# Editing a nanobody against NusG

## The starting design

The target was the transcription antitermination protein NusG from a bacterium of the FCB group, and the binder was a nanobody of 116 residues. Every structure and binding effect described here was computed, not measured.

Target sequence: MKKLLKSWIAIYTKPRHEKRVAKELISKGYHTYLPLVKERRKWSDRKKWVELPLFKSYLFVQTRLNETIHILKIPGIVRIVKFGDKIAIINKKSIDSIKILLKEGYKPKSTDYLLKGDSVIIKEGPLKGLTGEVTQLQDKNYFILKIDSIQSSISVKIDKAFLKSDKAK

Starting nanobody: QVQLVESGGGLVQPRGSLRLSCAASGFTFAPDQMSWYRQAPGKEREMVSTIASLFNITNYSDSVKGRFTISRDNAKNTVYLHMNSLKPEDTAVYYCNAYDFGEDPWGQGTQVTVSS

Co-folded model of the target and the binder:
């Protein structure tokens, strides 16, 4: 029997359980990715930097699909994301794009999944090679990355000089 | 074209120490999670230790807790396993793994033999 390749999948967790679920998955040997963003929190009399999930209640795991039953036993996991009856596979390019957006100091924000823009490939600058959409809001250009499996989008402000249109149908 | 090269194994007396190294190359991004596994003859490969950049997690199997320490040099993309208080049951081929898309990149392994 041929061993299945590893695939990225999305895990839906209970609210505010993303970090503890990620820690447990890592401790069990699963390749886990939880995208975090730093935010200033206003609590009482001081501001602190905290790291919060970019996608609330979601994290990503790379595993073989025949091994996923063990993941569901971890406390705090609600479900594995599916399209119909099949586990939704997230391509590596999407995972890498999120990593690039976070690494390069961009401050990505969750945005309306239905927001549309023109298809592009970024040809210049720190985000070179990423594909997604570009739109203009209030005279500023935003690059939009859609993650369909979790019905989420993120956007970052971008210099239009780095863009080349990719008008694929 | 991910490559993992383990080194540092050898023959050692009980209660001795060794330091294993795993050099990683060919990644688009430095691996965010790396693990050591070991496989004794006739046994399945088992996890020994994991290091992850997320929350600076290190983890160890119960059989090695307190004796082994995993560490990482991000500038060199190298992970180390410092093994102390070695026992004959630690005898195995030790493999590192840098989880990556599509394939389980494994190195060739390095033999650790603890004389009985």

Residues are numbered sequentially along each chain, not by an antibody scheme.

All three of the nanobody's binding loops met the target. In CDR1, Phe29 rested on the target's helical Asp96 and Ile100, while Asp32 and Gln33 made hydrogen bonds to the target loop around His31. CDR2 laid Ala52, Leu54, Phe55 and Ile57 across a patch that included the target's Ile26 and Leu36. In CDR3, Tyr99 lay against the target's Gly29 and His31, and Asp104 paired with its Lys6 and Arg64.

Each trial edited the template, meaning the best design so far, and was compared with it.

## Trial 1: Gln33 to His and Asn59 to Thr

The binder's Gln33 lay against the target's Ile26 and His31 and hydrogen-bonded to the backbone of Tyr30 and Thr32. Asn59, in CDR2, rested on the target's Ser27. Together, the edits rendered the binder less sticky in the prediction.

His33 lost the bond to Tyr30, and Thr59 only grazed Ser27, although the binder's Asp32 gained packing against His31. A rigid ring may reach two backbone groups less easily than a flexible amide, but either edit could have been responsible.

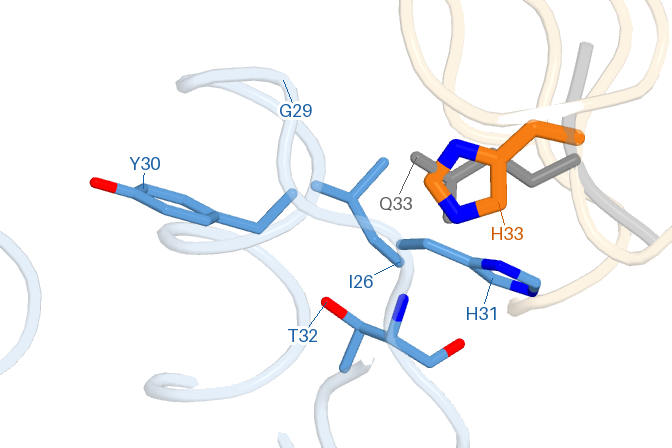
Gln33 to His beside the target's Ile26, Tyr30, His31 and Thr32, with the old side chain in gray, the new one in orange and target residues in blue. The close-ups each come from a single predicted structure, whose polar contacts are dashed; the discussion ignores those that don't recur across predictions.

## Trial 2: Phe101 to Trp

Phe101, in CDR3, only brushed the target's Gln62. In silico, the Trp variant's affinity was on par with the template's, and the edit was not kept.

Trp101 reached the target's Lys92 and Asp96 and formed a hydrogen bond to Gln62 involving backbone. Covering charged residues costs them contact with water, which may have offset the added packing.

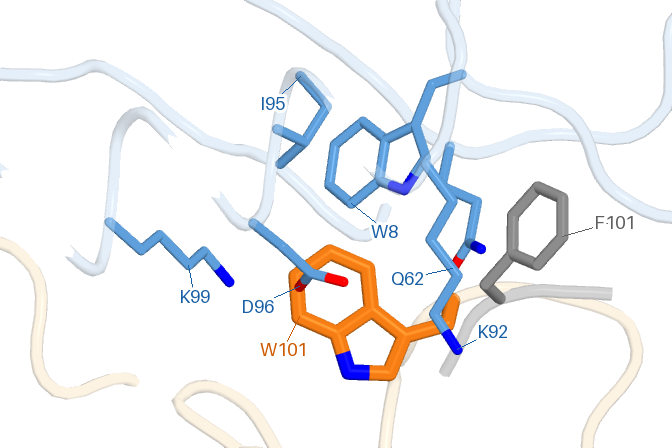
Phe101 to Trp among the target's Trp8, Gln62, Lys92 and Asp96.

## Trial 3: Asp100 to His and Phe101 to Leu

The binder's Asp100 lightly touched the target's His31 and Lys92, and Phe101 skimmed Gln62. In the model, this pair appeared to impair binding.

The variant had no reliable pose, so its contacts could not explain the result. Removing a negative charge near Lys92 was one possible cost.

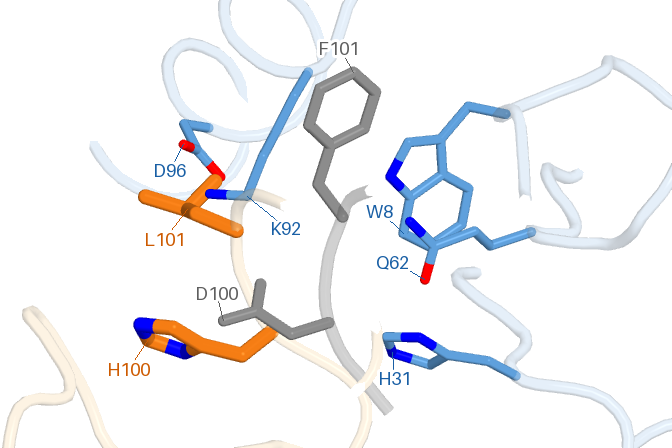
Asp100 to His and Phe101 to Leu, laid onto the earlier design's pose near the target's His31, Gln62 and Lys92.

## Trial 4: Ile57 to Asn and Asp104 to Trp

Ile57 leaned on the target's helical Lys23 and Ile26, while Asp104 formed salt bridges with Lys6 and Arg64. Set against the template, the variant was predicted to bind far more weakly.

Its placement was uncertain. One edit put a polar amide against a hydrophobic surface and the other removed the partner of two positive charges, so both plausibly contributed.

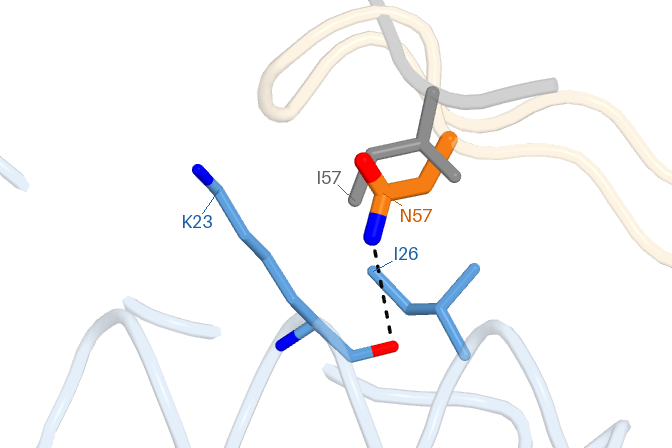
Ile57 to Asn beside the target's Lys23 and Ile26.

## Trial 5: Asp32 to Leu and Phe101 to Tyr

The binder's Asp32 hydrogen-bonded to the target's His31 and formed a salt bridge with Lys99. Phe101 made only its marginal contact with Gln62. In a phrase, the predicted result was much worse.

No dependable pose emerged. Leucine can make neither of aspartate's polar interactions, making position 32 the likelier cause, although Tyr101 was never tested alone.

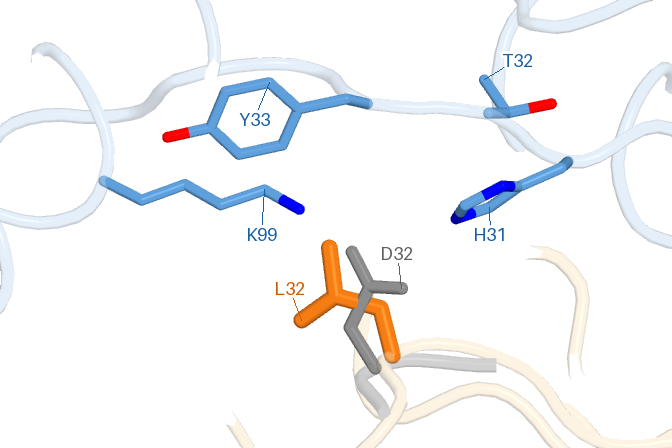
Asp32 to Leu near the target's His31, Tyr33 and Lys99.

## Trial 6: Gly102 to Phe

Gly102, in CDR3, sat just within reach of the target's Leu5, Lys6 and Gln62. The computed binding call for phenylalanine was a loss.

The variant could not be placed with confidence. A large ring may have crowded the target or changed the shape of the binder's loop.

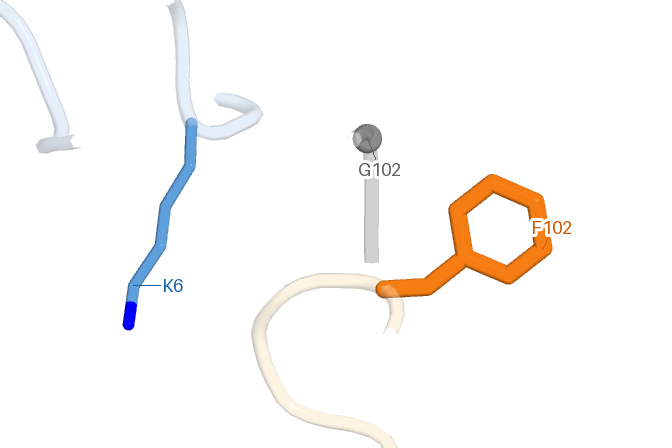
Gly102 to Phe, laid onto the earlier design's pose beside the target's Lys6.

## Trial 7: Asn59 to Gln and Asp100 to Leu

Asn59 contacted the target's Ser27, and Asp100 lay at the edge of its His31 and Lys92. These edits left the modelled binder far less sticky toward the target.

Again the pose was uncertain. A greasy leucine may have suited the polar surroundings of position 100 poorly, but its effect could not be separated from that of the longer amide at 59.

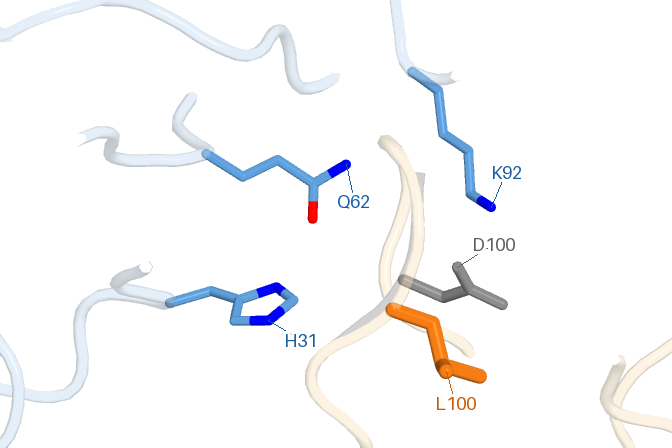
Asp100 to Leu, laid onto the earlier design's pose near the target's His31, Gln62 and Lys92.

## Trial 8: Asn59 to His and Gly102 to Pro

Asn59 rested on the target's Ser27, while Gly102 had only glancing contacts with Leu5, Lys6 and Gln62. The variant's computed affinity improved, and it became the template, carrying both edits forward.

His59 stayed on Ser27, and Pro102 gained a backbone-to-backbone hydrogen bond with the target's Lys6. Proline restricts the backbone without phenylalanine's bulk, so it may have held CDR3 in a shape suited to that bond. His59 may also have helped.

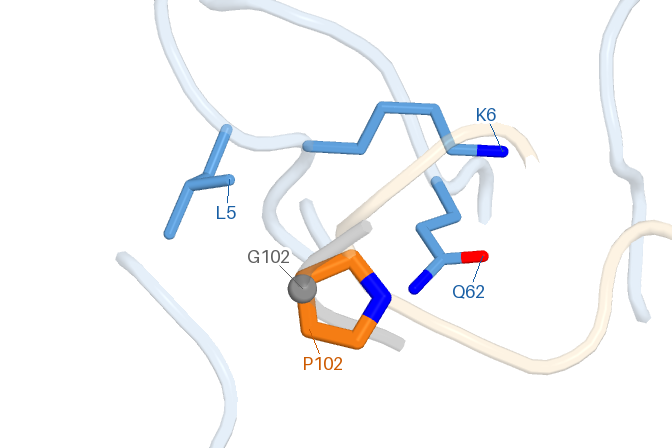
Gly102 to Pro beside the target's Leu5, Lys6 and Gln62.

## Trial 9: Phe29 to Trp and Tyr99 to Pro

In the new template, Phe29 covered the target's Asp96, Lys99 and Ile100. The binder's Tyr99 lay against the target's His31 and made a backbone hydrogen bond to it. The two edits appeared to impair predicted binding severely.

Trp29 left its old partners for the target's Lys103, suggesting that it was too large for the site. Pro99 still touched His31, as the binder's Asp100 now did, but the hydrogen bond was gone, perhaps because proline has no backbone NH. Either loss could have mattered.

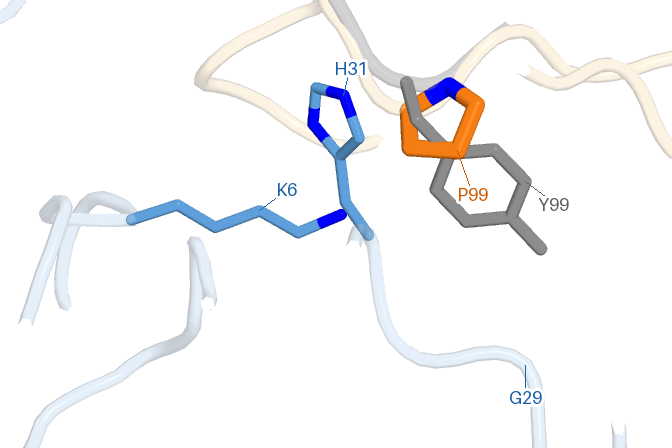
Tyr99 to Pro near the target's Lys6, Gly29 and His31.

## Trial 10: Thr50 to Asp and Pro102 to Leu

Thr50, in CDR2, grazed the target's Ile26, and Pro102 held the backbone bond to Lys6. Compared with the template, the variant was expected to bind much more weakly.

There was no trustworthy pose to inspect. Aspartate brought a charge near a hydrophobic residue and leucine gave up proline's rigidity, so both were reasonable suspects.

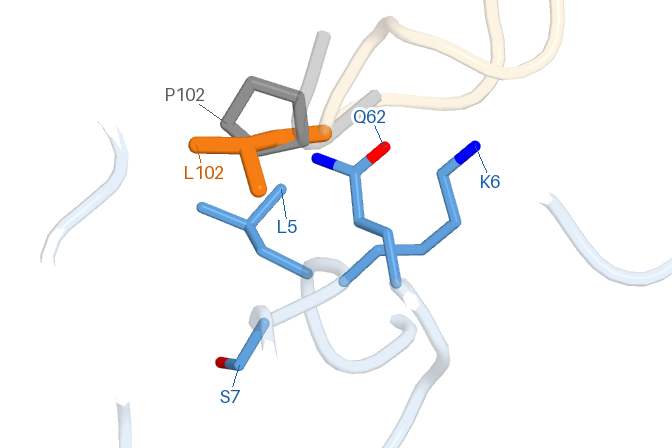
Pro102 to Leu, laid onto the earlier design's pose near the target's Leu5, Lys6, Ser7 and Gln62.

## Trial 11: Asp104 to Thr

In this template, Asp104 lay against the target's Arg64 and formed a salt bridge with it. In a word, the prediction for threonine was worse.

Thr104 made no lasting contact with the target. This single edit suggested that the charge pair mattered, consistent with the decline when Trp104 accompanied Asn57.

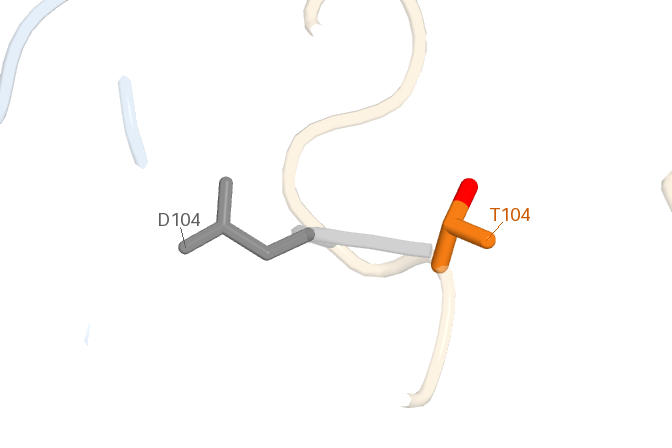
Asp104 to Thr, with the old binder laid onto the new pose and no target residue close enough to be drawn.

## Trial 12: Phe55 to Tyr and Tyr99 to Ala

Phe55 contacted the target's Lys19, Lys23 and Leu36, while Tyr99 met His31 through packing and a backbone bond. The predicted binding call was no change, and the template stood.

Tyr55 exchanged Lys23 for the target's Leu34. Ala99 kept the backbone bond, and the binder's Asp100 moved against His31. Unless the edits offset each other, the ring at 99 was dispensable. Alanine's retention of the bond that proline lost suggested that the backbone mattered more.

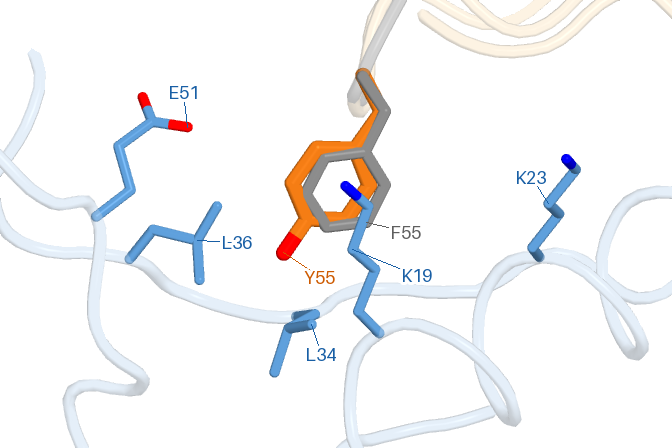
Phe55 to Tyr among the target's Lys19, Lys23, Leu34 and Leu36.

## Trial 13: Leu54 to Val

Leu54, in CDR2, spanned the target's Ile26, Leu34 and Leu36. Valine made the binder less sticky in the calculation.

Val54 touched only Ile26. It is just as nonpolar in character but a carbon shorter, so the likely problem was its failure to reach the two leucines.

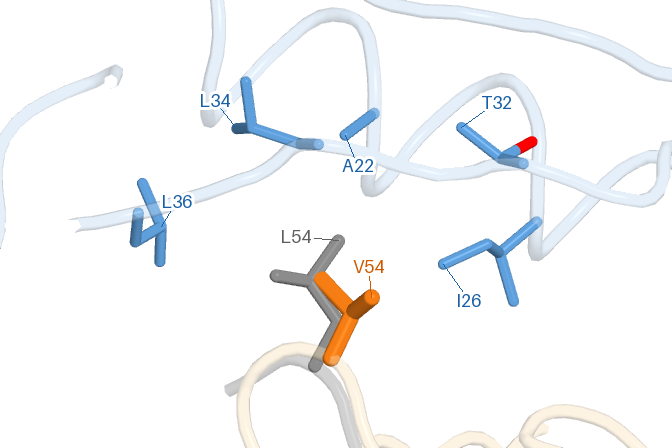
Leu54 to Val near the target's Ile26, Leu34 and Leu36.

## Trial 14: Phe29 to Leu and Asp100 to Ser

Phe29 sat on the target's Asp96, Lys99 and Ile100, and the binder's Asp100 brushed His31, Gln62 and Lys92. In silico, affinity was about level with the template's, so the variant was set aside.

Leu29 retained all three contacts, suggesting that an aromatic ring was unnecessary. Ser100 just grazed Lys92. Its apparent acceptance argued against charge loss alone explaining the His100 and Leu100 variants, where bulk or the accompanying edits may have counted more.

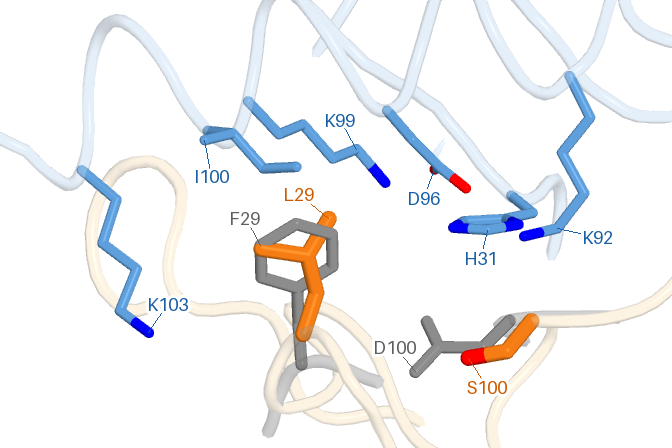
Phe29 to Leu and Asp100 to Ser near the target's His31, Lys92, Asp96, Lys99 and Ile100.

## Trial 15: Phe55 to Leu

Phe55 lay on the target's Lys19, Lys23 and Leu36. Leucine appeared to improve modelled binding, and this variant became the template.

Leu55 kept Lys19 and Leu36 but no longer touched Lys23, so added contact did not explain the gain. A smaller aliphatic side chain may simply have fitted against Leu36 more easily than either aromatic ring.

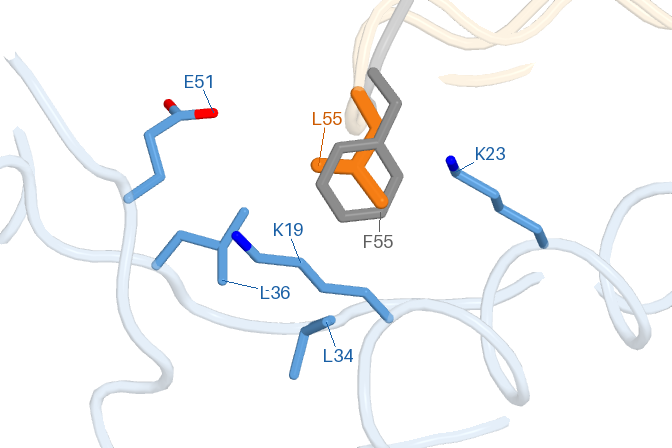
Phe55 to Leu among the target's Lys19, Lys23, Leu34 and Leu36.

## Trial 16: Phe29 to Leu and Leu54 to Tyr

In this template, Phe29 touched the target's Asp96 and Ile100, and Leu54 bridged Ile26, Leu34 and Leu36. The variant was predicted to bind more tightly than the template, and both edits were kept.

Leu29 added the target's Lys99 to its contacts. Tyr54 left leucine's packing partners, lying instead against the target's Tyr33 and hydrogen-bonding to the backbone of Leu34. The binder's Leu55 shifted from Lys19 to Leu34, and its Ala52 lost contact with Ile26. Tyrosine's reach may have supplied what valine lacked. Leu29 had appeared in a neutral pair before, which pointed toward Tyr54 without isolating it.

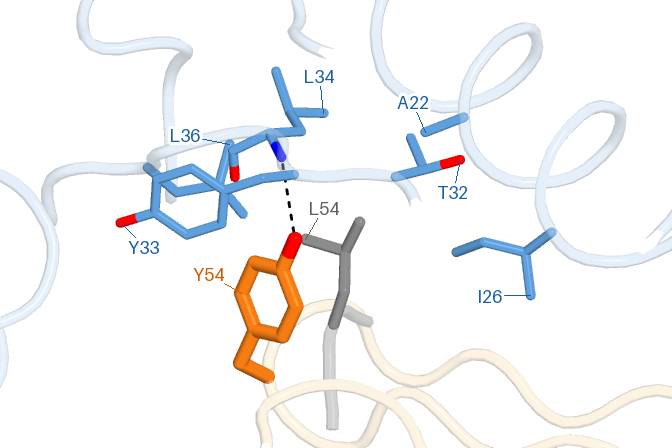
Leu54 to Tyr near the target's Ile26, Tyr33, Leu34 and Leu36.

## The resulting design

The best design came from trial 16. It carried Phe29 to Leu, Leu54 to Tyr, Phe55 to Leu, Asn59 to His and Gly102 to Pro. Its interface was modelled with confidence, and its predicted binding was far better than the starting design's.

Final nanobody: QVQLVESGGGLVQPRGSLRLSCAASGFTLAPDQMSWYRQAPGKEREMVSTIASYLNITHYSDSVKGRFTISRDNAKNTVYLHMNSLKPEDTAVYYCNAYDFPEDPWGQGTQVTVSS

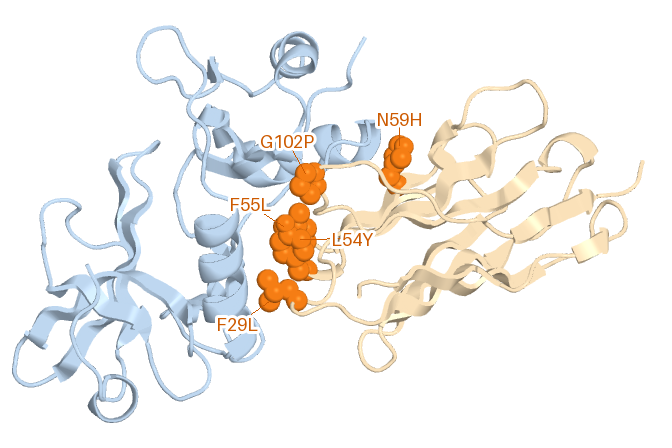
The whole final complex, with the target in pale blue, the binder in pale orange and the side chains that differ from the start as orange spheres.

## What this target wants from a binder

The predictions favored well-fitted cover of the target's hydrophobic patch at Ile26, Leu34 and Leu36. Binder position 54 needed reach, with tyrosine in the best design and valine too short. Position 55 preferred leucine to phenylalanine, and Ile57 stayed against Ile26. Leucine at 29 sufficed for the helix around the target's Ile100.

Around this packing, the favored designs kept their polar links. The binder's Asp104 paired with the target's Arg64 and Lys6, its Asp32 with Lys99 and His31, and its Gln33 with the backbone of Tyr30 and Thr32. Pro102, bonded to the backbone of the target's Lys6, and His59, on Ser27, were favored as a pair.

The clearest things to avoid, each tested alone, were shortening position 54, removing the charge at 104 and placing a bulky ring at 102. Paired edits also cautioned, less directly, against tryptophan at 29, proline at 99, larger side chains at 100, leucine at 32, and aspartate at 50 or asparagine at 57 beside the target's Ile26.